# Shaping a minibinder against a DUF5625 family protein

The target is a DUF5625 family protein, or possibly one domain of it, from an unclassified Sulfuricurvum.

Target sequence: MLKIGVIIMALMSCLHAGWFGDLFDDTPKPPIEVPIDMSKAGIVADFVIRSDDSEKYRDFWLVFVRYPSGKYREEIKDSTPWLDEFIGGGTRNIDGSEIKGTITPVKLTIYRLEKDKEPTLFYEATIEAGGRDARGFYLLDGRKMAHDMRWVKEMRLPKGKYRIRLENLKAFPELKEIEMYFAIHGMRKI

Starting binder, 65 residues: MITPEEVVAYLESPDDVEPPAPLRSVAPHGLHFTGDGDDDPDDFQVMLPDGDWIDLRDFVDRVNR

The two are predicted to dock like this:
Amino acid sequence: MLKIGVIIMALMSCLHAGWFGDLFDDTPKPPIEVPIDMSKAGIVADFVIRSDDSEKYRDFWLVFVRYPSGKYREEIKDSTPWLDEFIGGGTRNIDGSEIKGTITPVKLTIYRLEKDKEPTLFYEATIEAGGRDARGFYLLDGRKMAHDMRWVKEMRLPKGKYRIRLENLKAFPELKEIEMYFAIHGMRKI
Amino acid sequence: MITPEEVVAYLESPDDVEPPAPLRSVAPHGLHFTGDGDDDPDDFQVMLPDGDWIDLRDFVDRVNR
Repeated sequence: MLKIGVIIMALMSCLHAGWFGDLFDDTPKPPIEVPIDMSKAGIVADFVIRSDDSEKYRDFWLVFVRYPSGKYREEIKDSTPWLDEFIGGGTRNIDGSEIKGTITPVKLTIYRLEKDKEPTLFYEATIEAGGRDARGFYLLDGRKMAHDMRWVKEMRLPKGKYRIRLENLKAFPELKEIEMYFAIHGMRKI
Repeated sequence: MITPEEVVAYLESPDDVEPPAPLRSVAPHGLHFTGDGDDDPDDFQVMLPDGDWIDLRDFVDRVNR
């Protein structure tokens, strides 16, 4: 029996089971990744989540897929050299200064949802998101998907339900060919 | 048996490289591996299904048991 593999699979199954288990509430909890299209201005994400831990900080990210699995990895690296400049960070000029990326201004709006009440505004701000603040890999369905991550916001969400809305404030037609996600994760350990 | 260095090398390898055996048992279920700038294994963390992060070395220790 693959004890560690079984534990990892059980944790993945618990993520799915957690959607059913408040204890019959299937509203998703972080970690959440939703696909977005930033080629046009407007609302790019609008979804409901559940927070089950009032003390946990959550990080909100723009995710740029850099290495889709299969044939696209080398093609993107060869055909989109502009994307490194667009994202910024991770590389430096010869003098050591950071290469700045193209700013992607977004508006993040969060409403708290309570039974039999109108949604109440919990958070709203315009964020001039820029740079590469982390990178990662998804290992999903036998695919290895490299990505760069641009930080948007960090906050606690008290236990409850929230409507999360992300608005792209400026069209970036060049991003139409780039797979992107808006993600909500737990805060990384120092 | 796998080392943190082998995980990082796999993550950075071309997509047609087969995952090491210990990772094949978990790959169908989705994992996040993140690093902050280079291929130093001490810069990587793994996101668990509940959204908590553990160091890559701790993840590898769990996988090797």

The site centers on the target strand from Arg135 to Leu139, which pairs with the binder's first strand through backbone hydrogen bonds. The target's Phe137, Tyr138 and Leu139 offer nonpolar surface, while its Arg135, Lys144 and Arg188 supply positive charge.

All structures and outcomes here are computed predictions, not measurements. Each candidate is made from and compared with the reference, the best design so far.

## 1. S25E+L31R+L48F

Binder Leu31 pairs its backbone with target Leu139, while binder Ser25 and Leu48 make no steady contact. The candidate is predicted to associate less readily than the reference. No reliable bound arrangement emerges. A charge at position 31 may disturb strand pairing, though any of the replacements could be responsible.

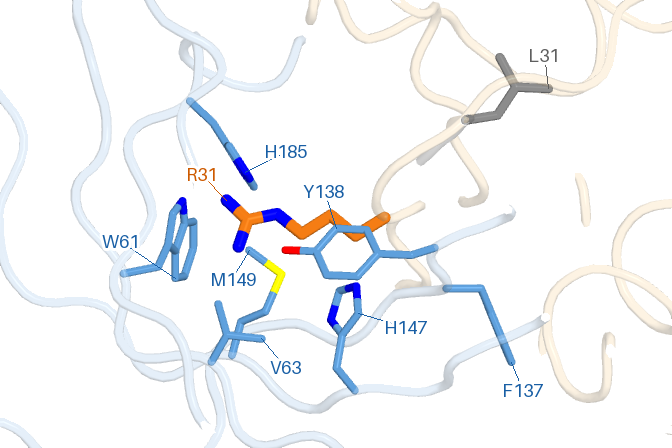
L31R overlaid on the earlier pose near target Phe137, Tyr138 and His147, with the old side chain gray, the new one orange and target residues blue. Each close-up shows one of several predicted models, with close polar atoms joined by dashes; some don't hold up in repeat predictions, and the text doesn't count them.

## 2. S13N+H29L+H32Y

Binder Ser13 hydrogen-bonds to target Lys144, and binder His29 and His32 rest against target Met9 and Tyr138, respectively. With these replacements, contact is expected to weaken. Asn13 only grazes Lys144, Leu29 has no steady partner, and Tyr32 meets target Gly136, Met149 and His185. The binder shifts, and its Tyr10 and Leu11 also release Lys144, a plausible cost.

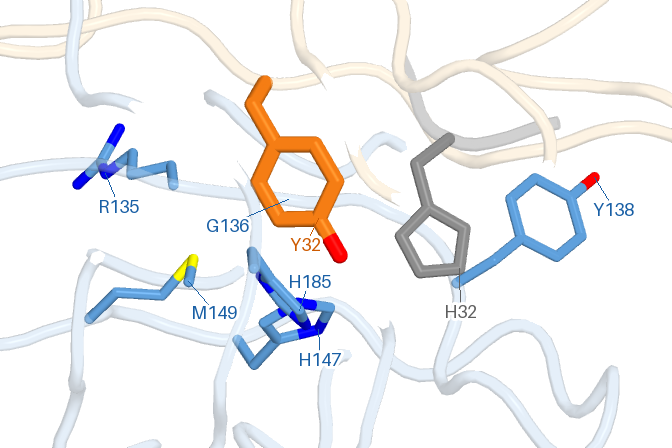
H32Y near target Gly136, Met149 and His185, with the old binder overlaid on the new pose.

## 3. Y10F

Tyr10, in the binder's first helix, lies against target Lys144 and bonds to it through the backbone. As far as binding goes, Y10F is predicted to be about neutral, and it is not kept. Phe10 retains both contacts and also touches target Leu139, suggesting that the hydroxyl contributes little.

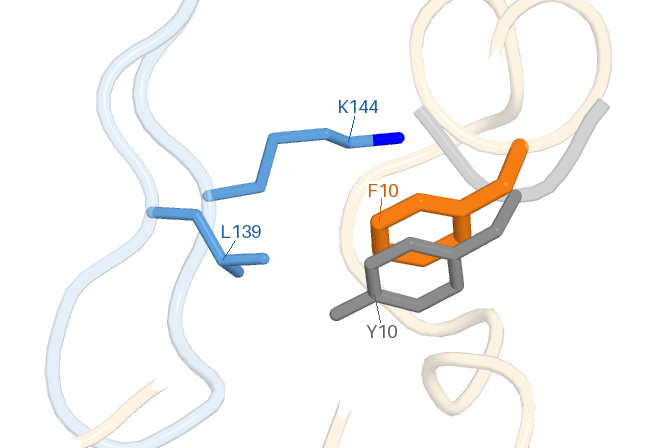
Y10F beside target Leu139 and Lys144.

## 4. R65W

Arg65 ends the binder and has no steady target partner. This candidate is predicted to associate about as readily as the reference, which stays. Trp65 finds no partner either, so its large ring probably adds no useful packing.

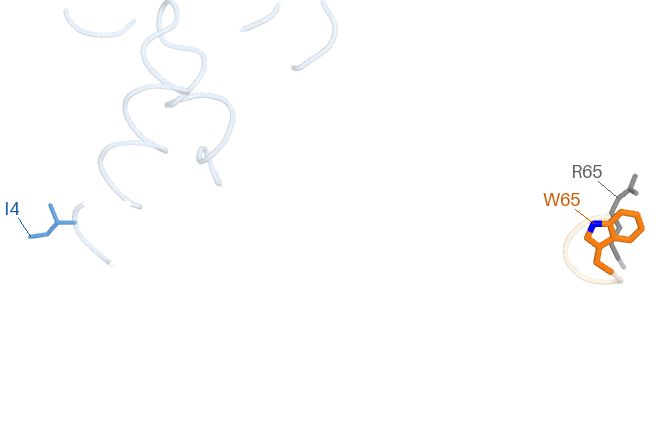
R65W with target Ile4.

## 5. S13N+Q45D+W53V

Binder Ser13 bonds to target Lys144. Binder Gln45 and Trp53 both lean on target Arg188 and hydrogen-bond to the target backbone at Lys189 and Gly186, respectively. When all three are replaced, predicted contact weakens greatly. The binder cannot be placed with confidence. Aspartate and valine are shorter and lack the old side chains' hydrogen-bond donors, which may contribute.

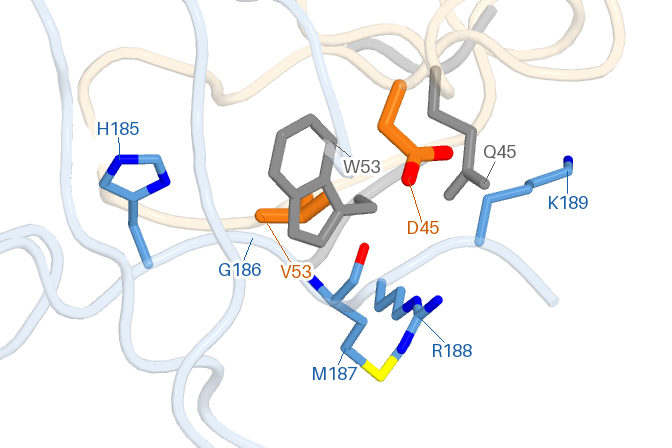
Q45D+W53V near target Gly186, Arg188 and Lys189.

## 6. Q45R

Here binder Gln45, which touches target Arg188 and Lys189 from the second strand, changes alone. For binding, the replacement is predicted to be detrimental. Arg45 merely brushes target Ile190, the binder moves, and its Asp36 loses a salt bridge to Arg188. Repulsion from this positive loop is a likely cause.

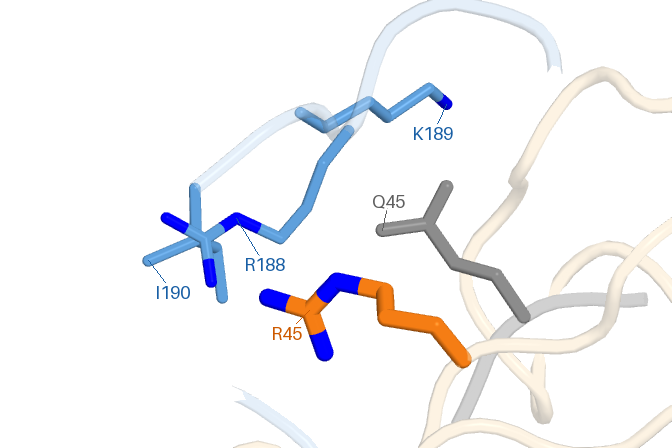
Q45R beside target Arg188, Lys189 and Ile190.

## 7. H32W+M47F+R65L

Binder His32 touches target Tyr138, binder Met47 sits against target Pro31 and His185, and the terminal Arg65 is unengaged. The candidate is predicted to associate far less readily than the reference. Larger rings might crowd the interface, but there is no dependable pose to show it.

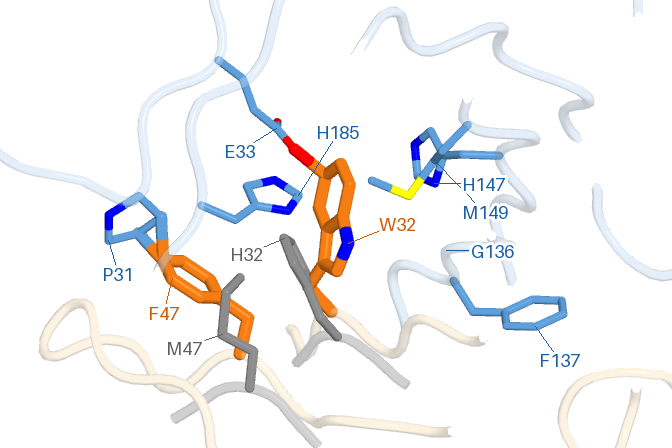
H32W+M47F near target Pro31, His147, Met149 and His185.

## 8. L11I

Leu11, in the binder's first helix, touches target Phe137 and makes a backbone bond to target Lys144. With L11I, contact is expected to persist roughly unchanged, so the reference stays. Ile11 meets target Phe137 and Leu139 in a shifted pose. New contacts from binder Glu12 and Asp15 may offset the loss of some strand pairing and a salt bridge.

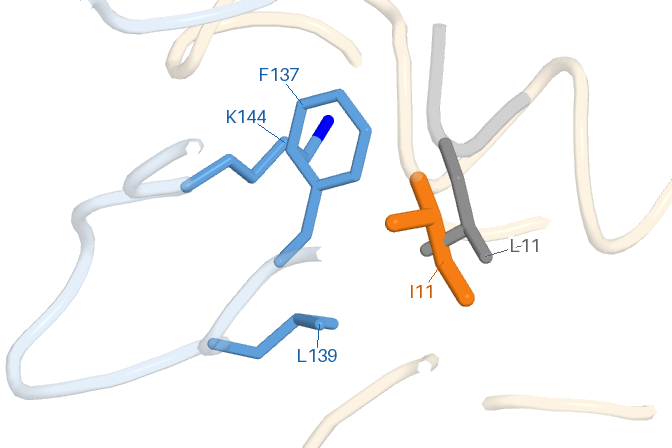
L11I near target Phe137, Leu139 and Lys144, with the old binder overlaid on the new pose.

## 9. A27S+F33Y+G35S

Binder Ala27 skims the target around Asp141, while binder Phe33 and Gly35 pair with the backbones of target Phe137 and Arg135. The predicted effect on binding is detrimental. Ser27 remains peripheral, Tyr33 now pairs with Arg135, and Ser35 disengages. Binder Leu31 also loses its backbone partner, suggesting that the strand has slipped out of register.

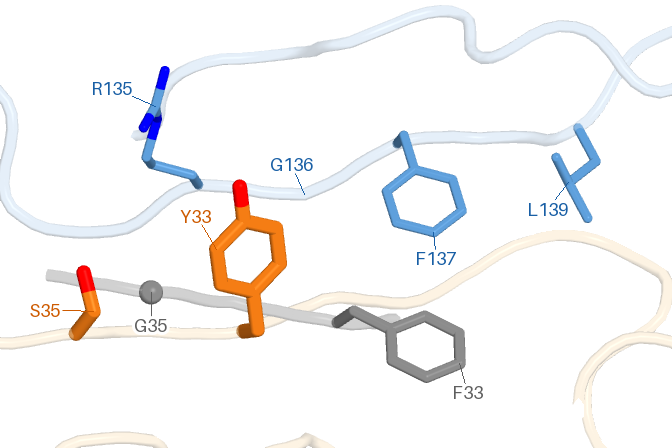
F33Y+G35S along target Arg135, Gly136, Phe137 and Leu139.

## 10. H32Y+G35T+D52E

Binder His32 touches target Tyr138, binder Gly35 pairs with target Arg135, and binder Asp52 forms a salt bridge with target Lys56. The candidate is predicted to associate more readily and becomes the reference.

Tyr32 spreads across target Gly136, Phe137, Tyr138, His147, Met149 and His185, hydrogen-bonding to His147. Thr35 keeps the backbone pairing and adds packing against Arg135, while Glu52 shows no steady contact. A broader ring and a strand-favoring threonine plausibly help, though neither is tested alone. H32Y also appears in candidate 2, so its companions evidently matter.

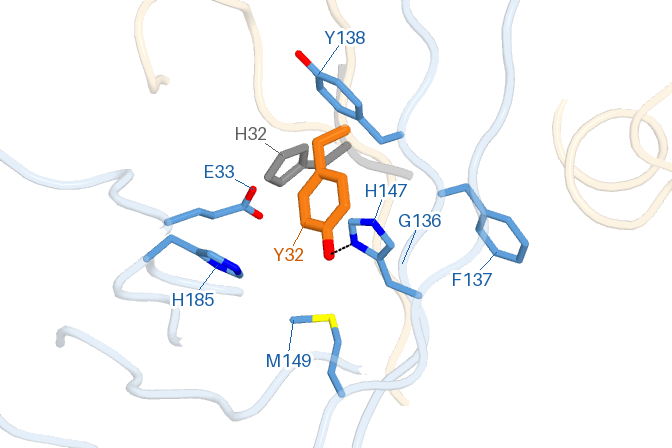
H32Y among target Tyr138, His147, Met149 and His185.

## 11. Y10W+M47F+G51E

Binder Tyr10 now touches target Leu139 and Lys144. Binder Met47 meets target His185 and Pro31, and binder Gly51 grazes that proline. With these replacements, contact is expected to weaken sharply. Trp10 keeps its partners and Glu51 gains a salt bridge to target Lys29, but Phe47 leaves His185. Binder Tyr32 and Ala27 lose hydrogen bonds to target His147 and Asp141, perhaps because the bulkier rings disturb the fit.

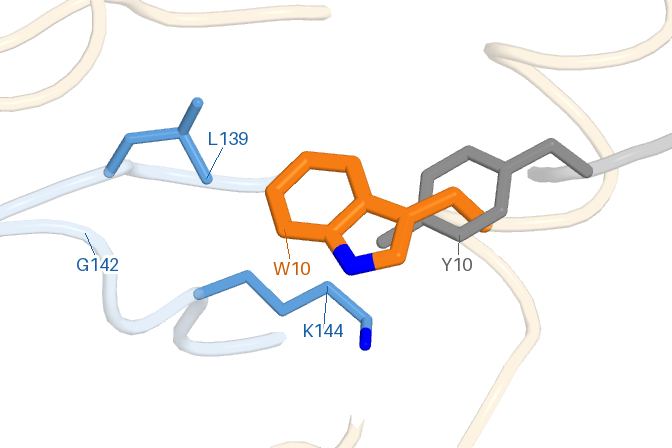
Y10W near target Leu139, Gly142 and Lys144.

## 12. V17D

Val17 lies in a binder loop without steady target contact. As far as binding goes, V17D is predicted to be beneficial, and it joins the reference. Asp17 has no steady partner either, and binder Ser13 loses a hydrogen bond to target Lys144. The contacts do not explain the gain.

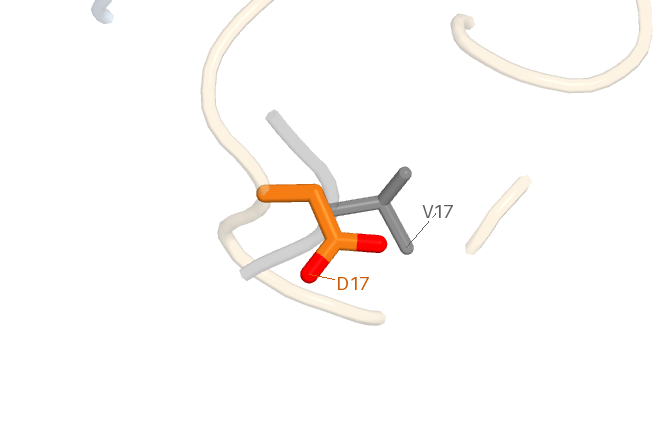
V17D, with no target residue close enough to draw.

## 13. P14N

Pro14, in the same binder loop, bonds through its backbone to target Arg73. The candidate is predicted to associate less readily than the reference. Asn14 touches target Gly70 instead, and binder Asp36 and Gln45 lose contacts around target Arg188 and Lys189. Proline's rigidity may help position the binder.

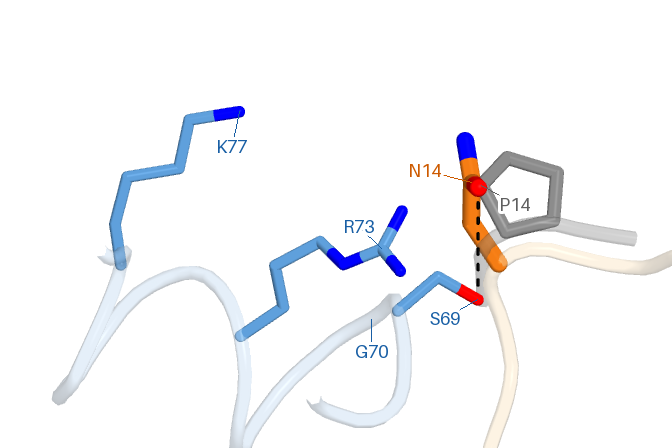
P14N near target Ser69, Gly70 and Arg73.

## 14. Y10W+L31T+D39Y

Binder Tyr10 rests on target Leu139 and Lys144, binder Leu31 pairs with that leucine, and binder Asp39 makes a salt bridge to target Arg135. Once they are replaced, modelled contact weakens greatly. Trp10 and Thr31 preserve those interactions, but Tyr39 turns to target Phe137. Arg135 loses salt bridges from both binder Asp39 and Glu12, which probably contributes.

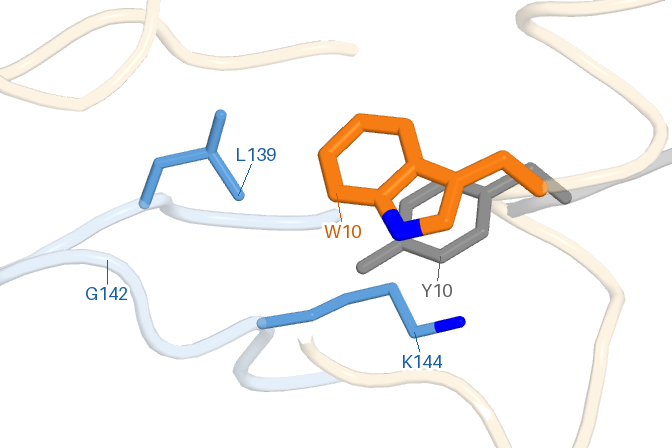
Y10W with target Leu139, Gly142 and Lys144.

## 15. Y10M+G30A+E52R

Binder Tyr10 contacts target Leu139 and Lys144, binder Gly30 skims the target strand, and binder Glu52 forms a salt bridge with target Lys56 in the current reference. For binding, this set is predicted to be highly detrimental. Met10 keeps its backbone bond but no longer lies against Lys144, Ala30 stays marginal, and Arg52 loses the salt bridge. Charge reversal and the missing ring are both plausible causes.

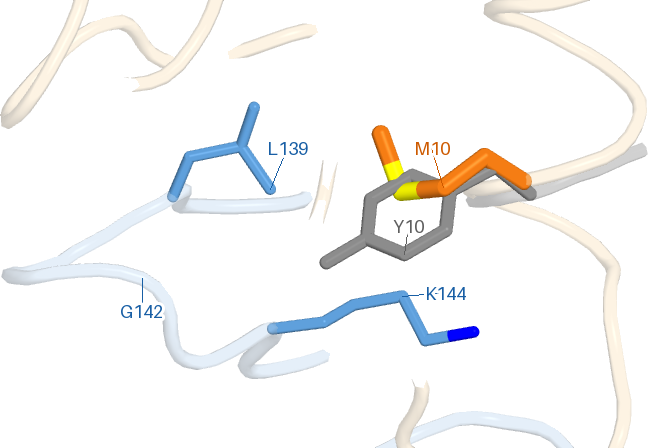
Y10M near target Leu139, Gly142 and Lys144.

## 16. P14D+Y32H+T35G

Binder Pro14 bonds to target Arg73, binder Tyr32 covers the patch around target His147, and binder Thr35 lies against target Arg135. The candidate is predicted to associate far less readily than the reference. Asp14 moves to target Lys71 and Tyr72. His32 retains only target Tyr138 and His147, and Gly35 only its backbone pairing. These two residues keep their hydrogen bonds, so lost packing and the missing proline seem likelier explanations.

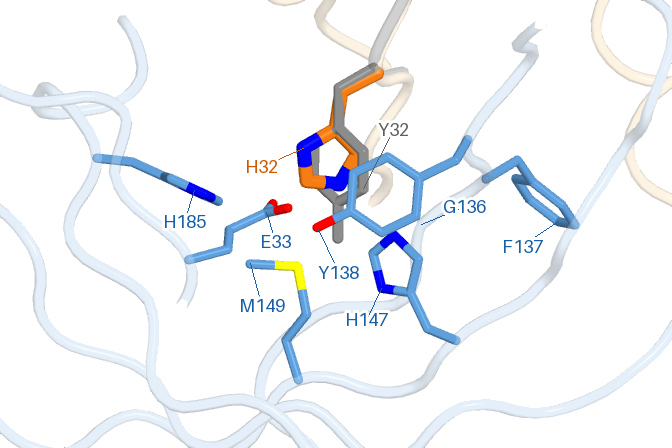
Y32H among target Tyr138, His147, Met149 and His185.

## 17. D15E+P28K+T34V

Binder Asp15 makes backbone bonds to target Arg73 and Lys144. Binder Pro28 only brushes target Leu140 and Asp141, as binder Thr34 does target Arg135, Gly136 and Arg188. With these replacements, contact is expected to strengthen, and all three enter the reference.

Glu15 keeps the Lys144 bond and Lys28 stays peripheral. Val34 settles against target Met149 and Arg188, and binder Gly37 gains a backbone bond to Arg135. Exchanging threonine's hydroxyl for a methyl plausibly suits the nonpolar methionine, although that replacement is not isolated.

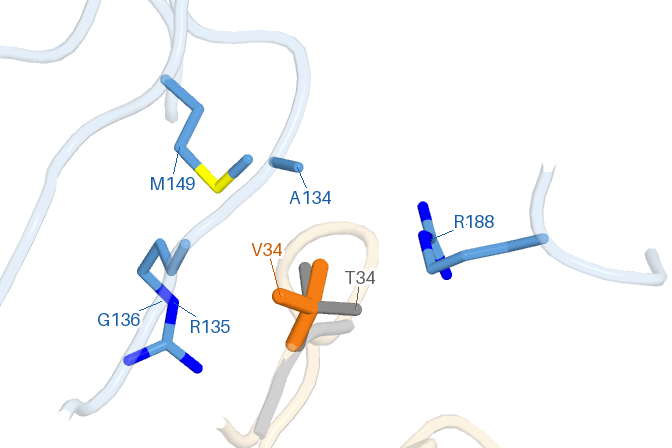
T34V near target Arg135, Met149 and Arg188.

## 18. D58E

Asp58, in the binder's third helix, has no steady target contact. The replacement is predicted to be detrimental to binding. Glu58 is equally unengaged, yet contacts to target Arg188 and Lys189 are lost as others form at target Gly186 and Met187. How the longer side chain would cause this is unclear.

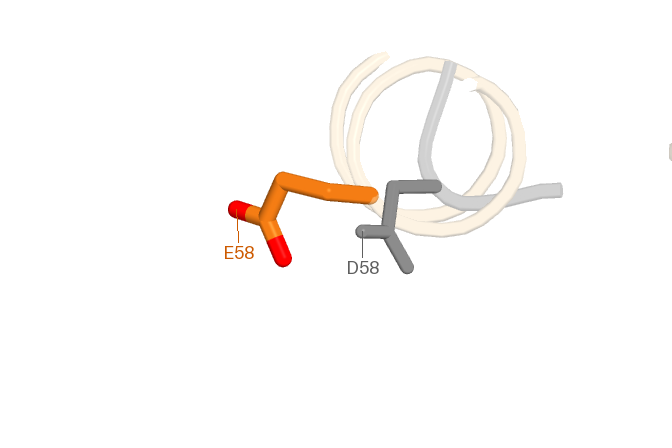
D58E, with no target residue within drawing range.

## What this target wants from a binder

The best design is candidate 17, carrying D15E+V17D+P28K+H32Y+T34V+G35T+D52E. It is predicted to bind far better than the start, with a confidently modelled interface.

Final sequence: MITPEEVVAYLESPEDDEPPAPLRSVAKHGLYFVTDGDDDPDDFQVMLPDGEWIDLRDFVDRVNR

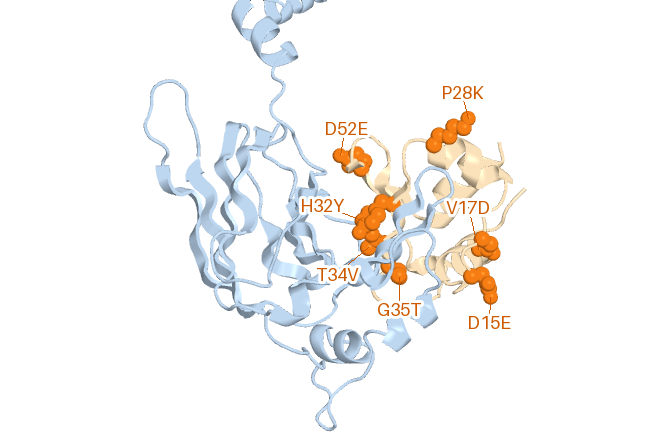
The final complex, with the target pale blue, the binder pale orange and side chains that differ from the start as orange spheres.

The predictions favor a binder strand whose residues 31, 33 and 35 pair with target Leu139, Phe137 and Arg135. Its preferred side chains add packing: Leu31 and Phe33 on target Leu139, a broad hydrogen-bonding ring at 32 beside target His147, and compact branched residues at 34 and 35.

Around that strand, they favor acidic binder residues at 12 and 39 for target Arg135, at 36 for target Arg188, and at 52 for target Lys56. The binder's hydrogen-bond donors Gln45 and Trp53, with flexible Met47, hold the target stretch from His185 to Lys189. Tyrosine or phenylalanine suits binder position 10, leucine or isoleucine suits 11, and proline suits 14. Aspartate is preferred at 17 and 58 for unclear reasons.

The predictions disfavor arginine at binder position 45 and asparagine at 14. Less certainly, since these come only in combinations, they argue against positive charge at 31 or 52, phenylalanine at 47, tryptophan or methionine at 10, and replacements that slide the strand out of register.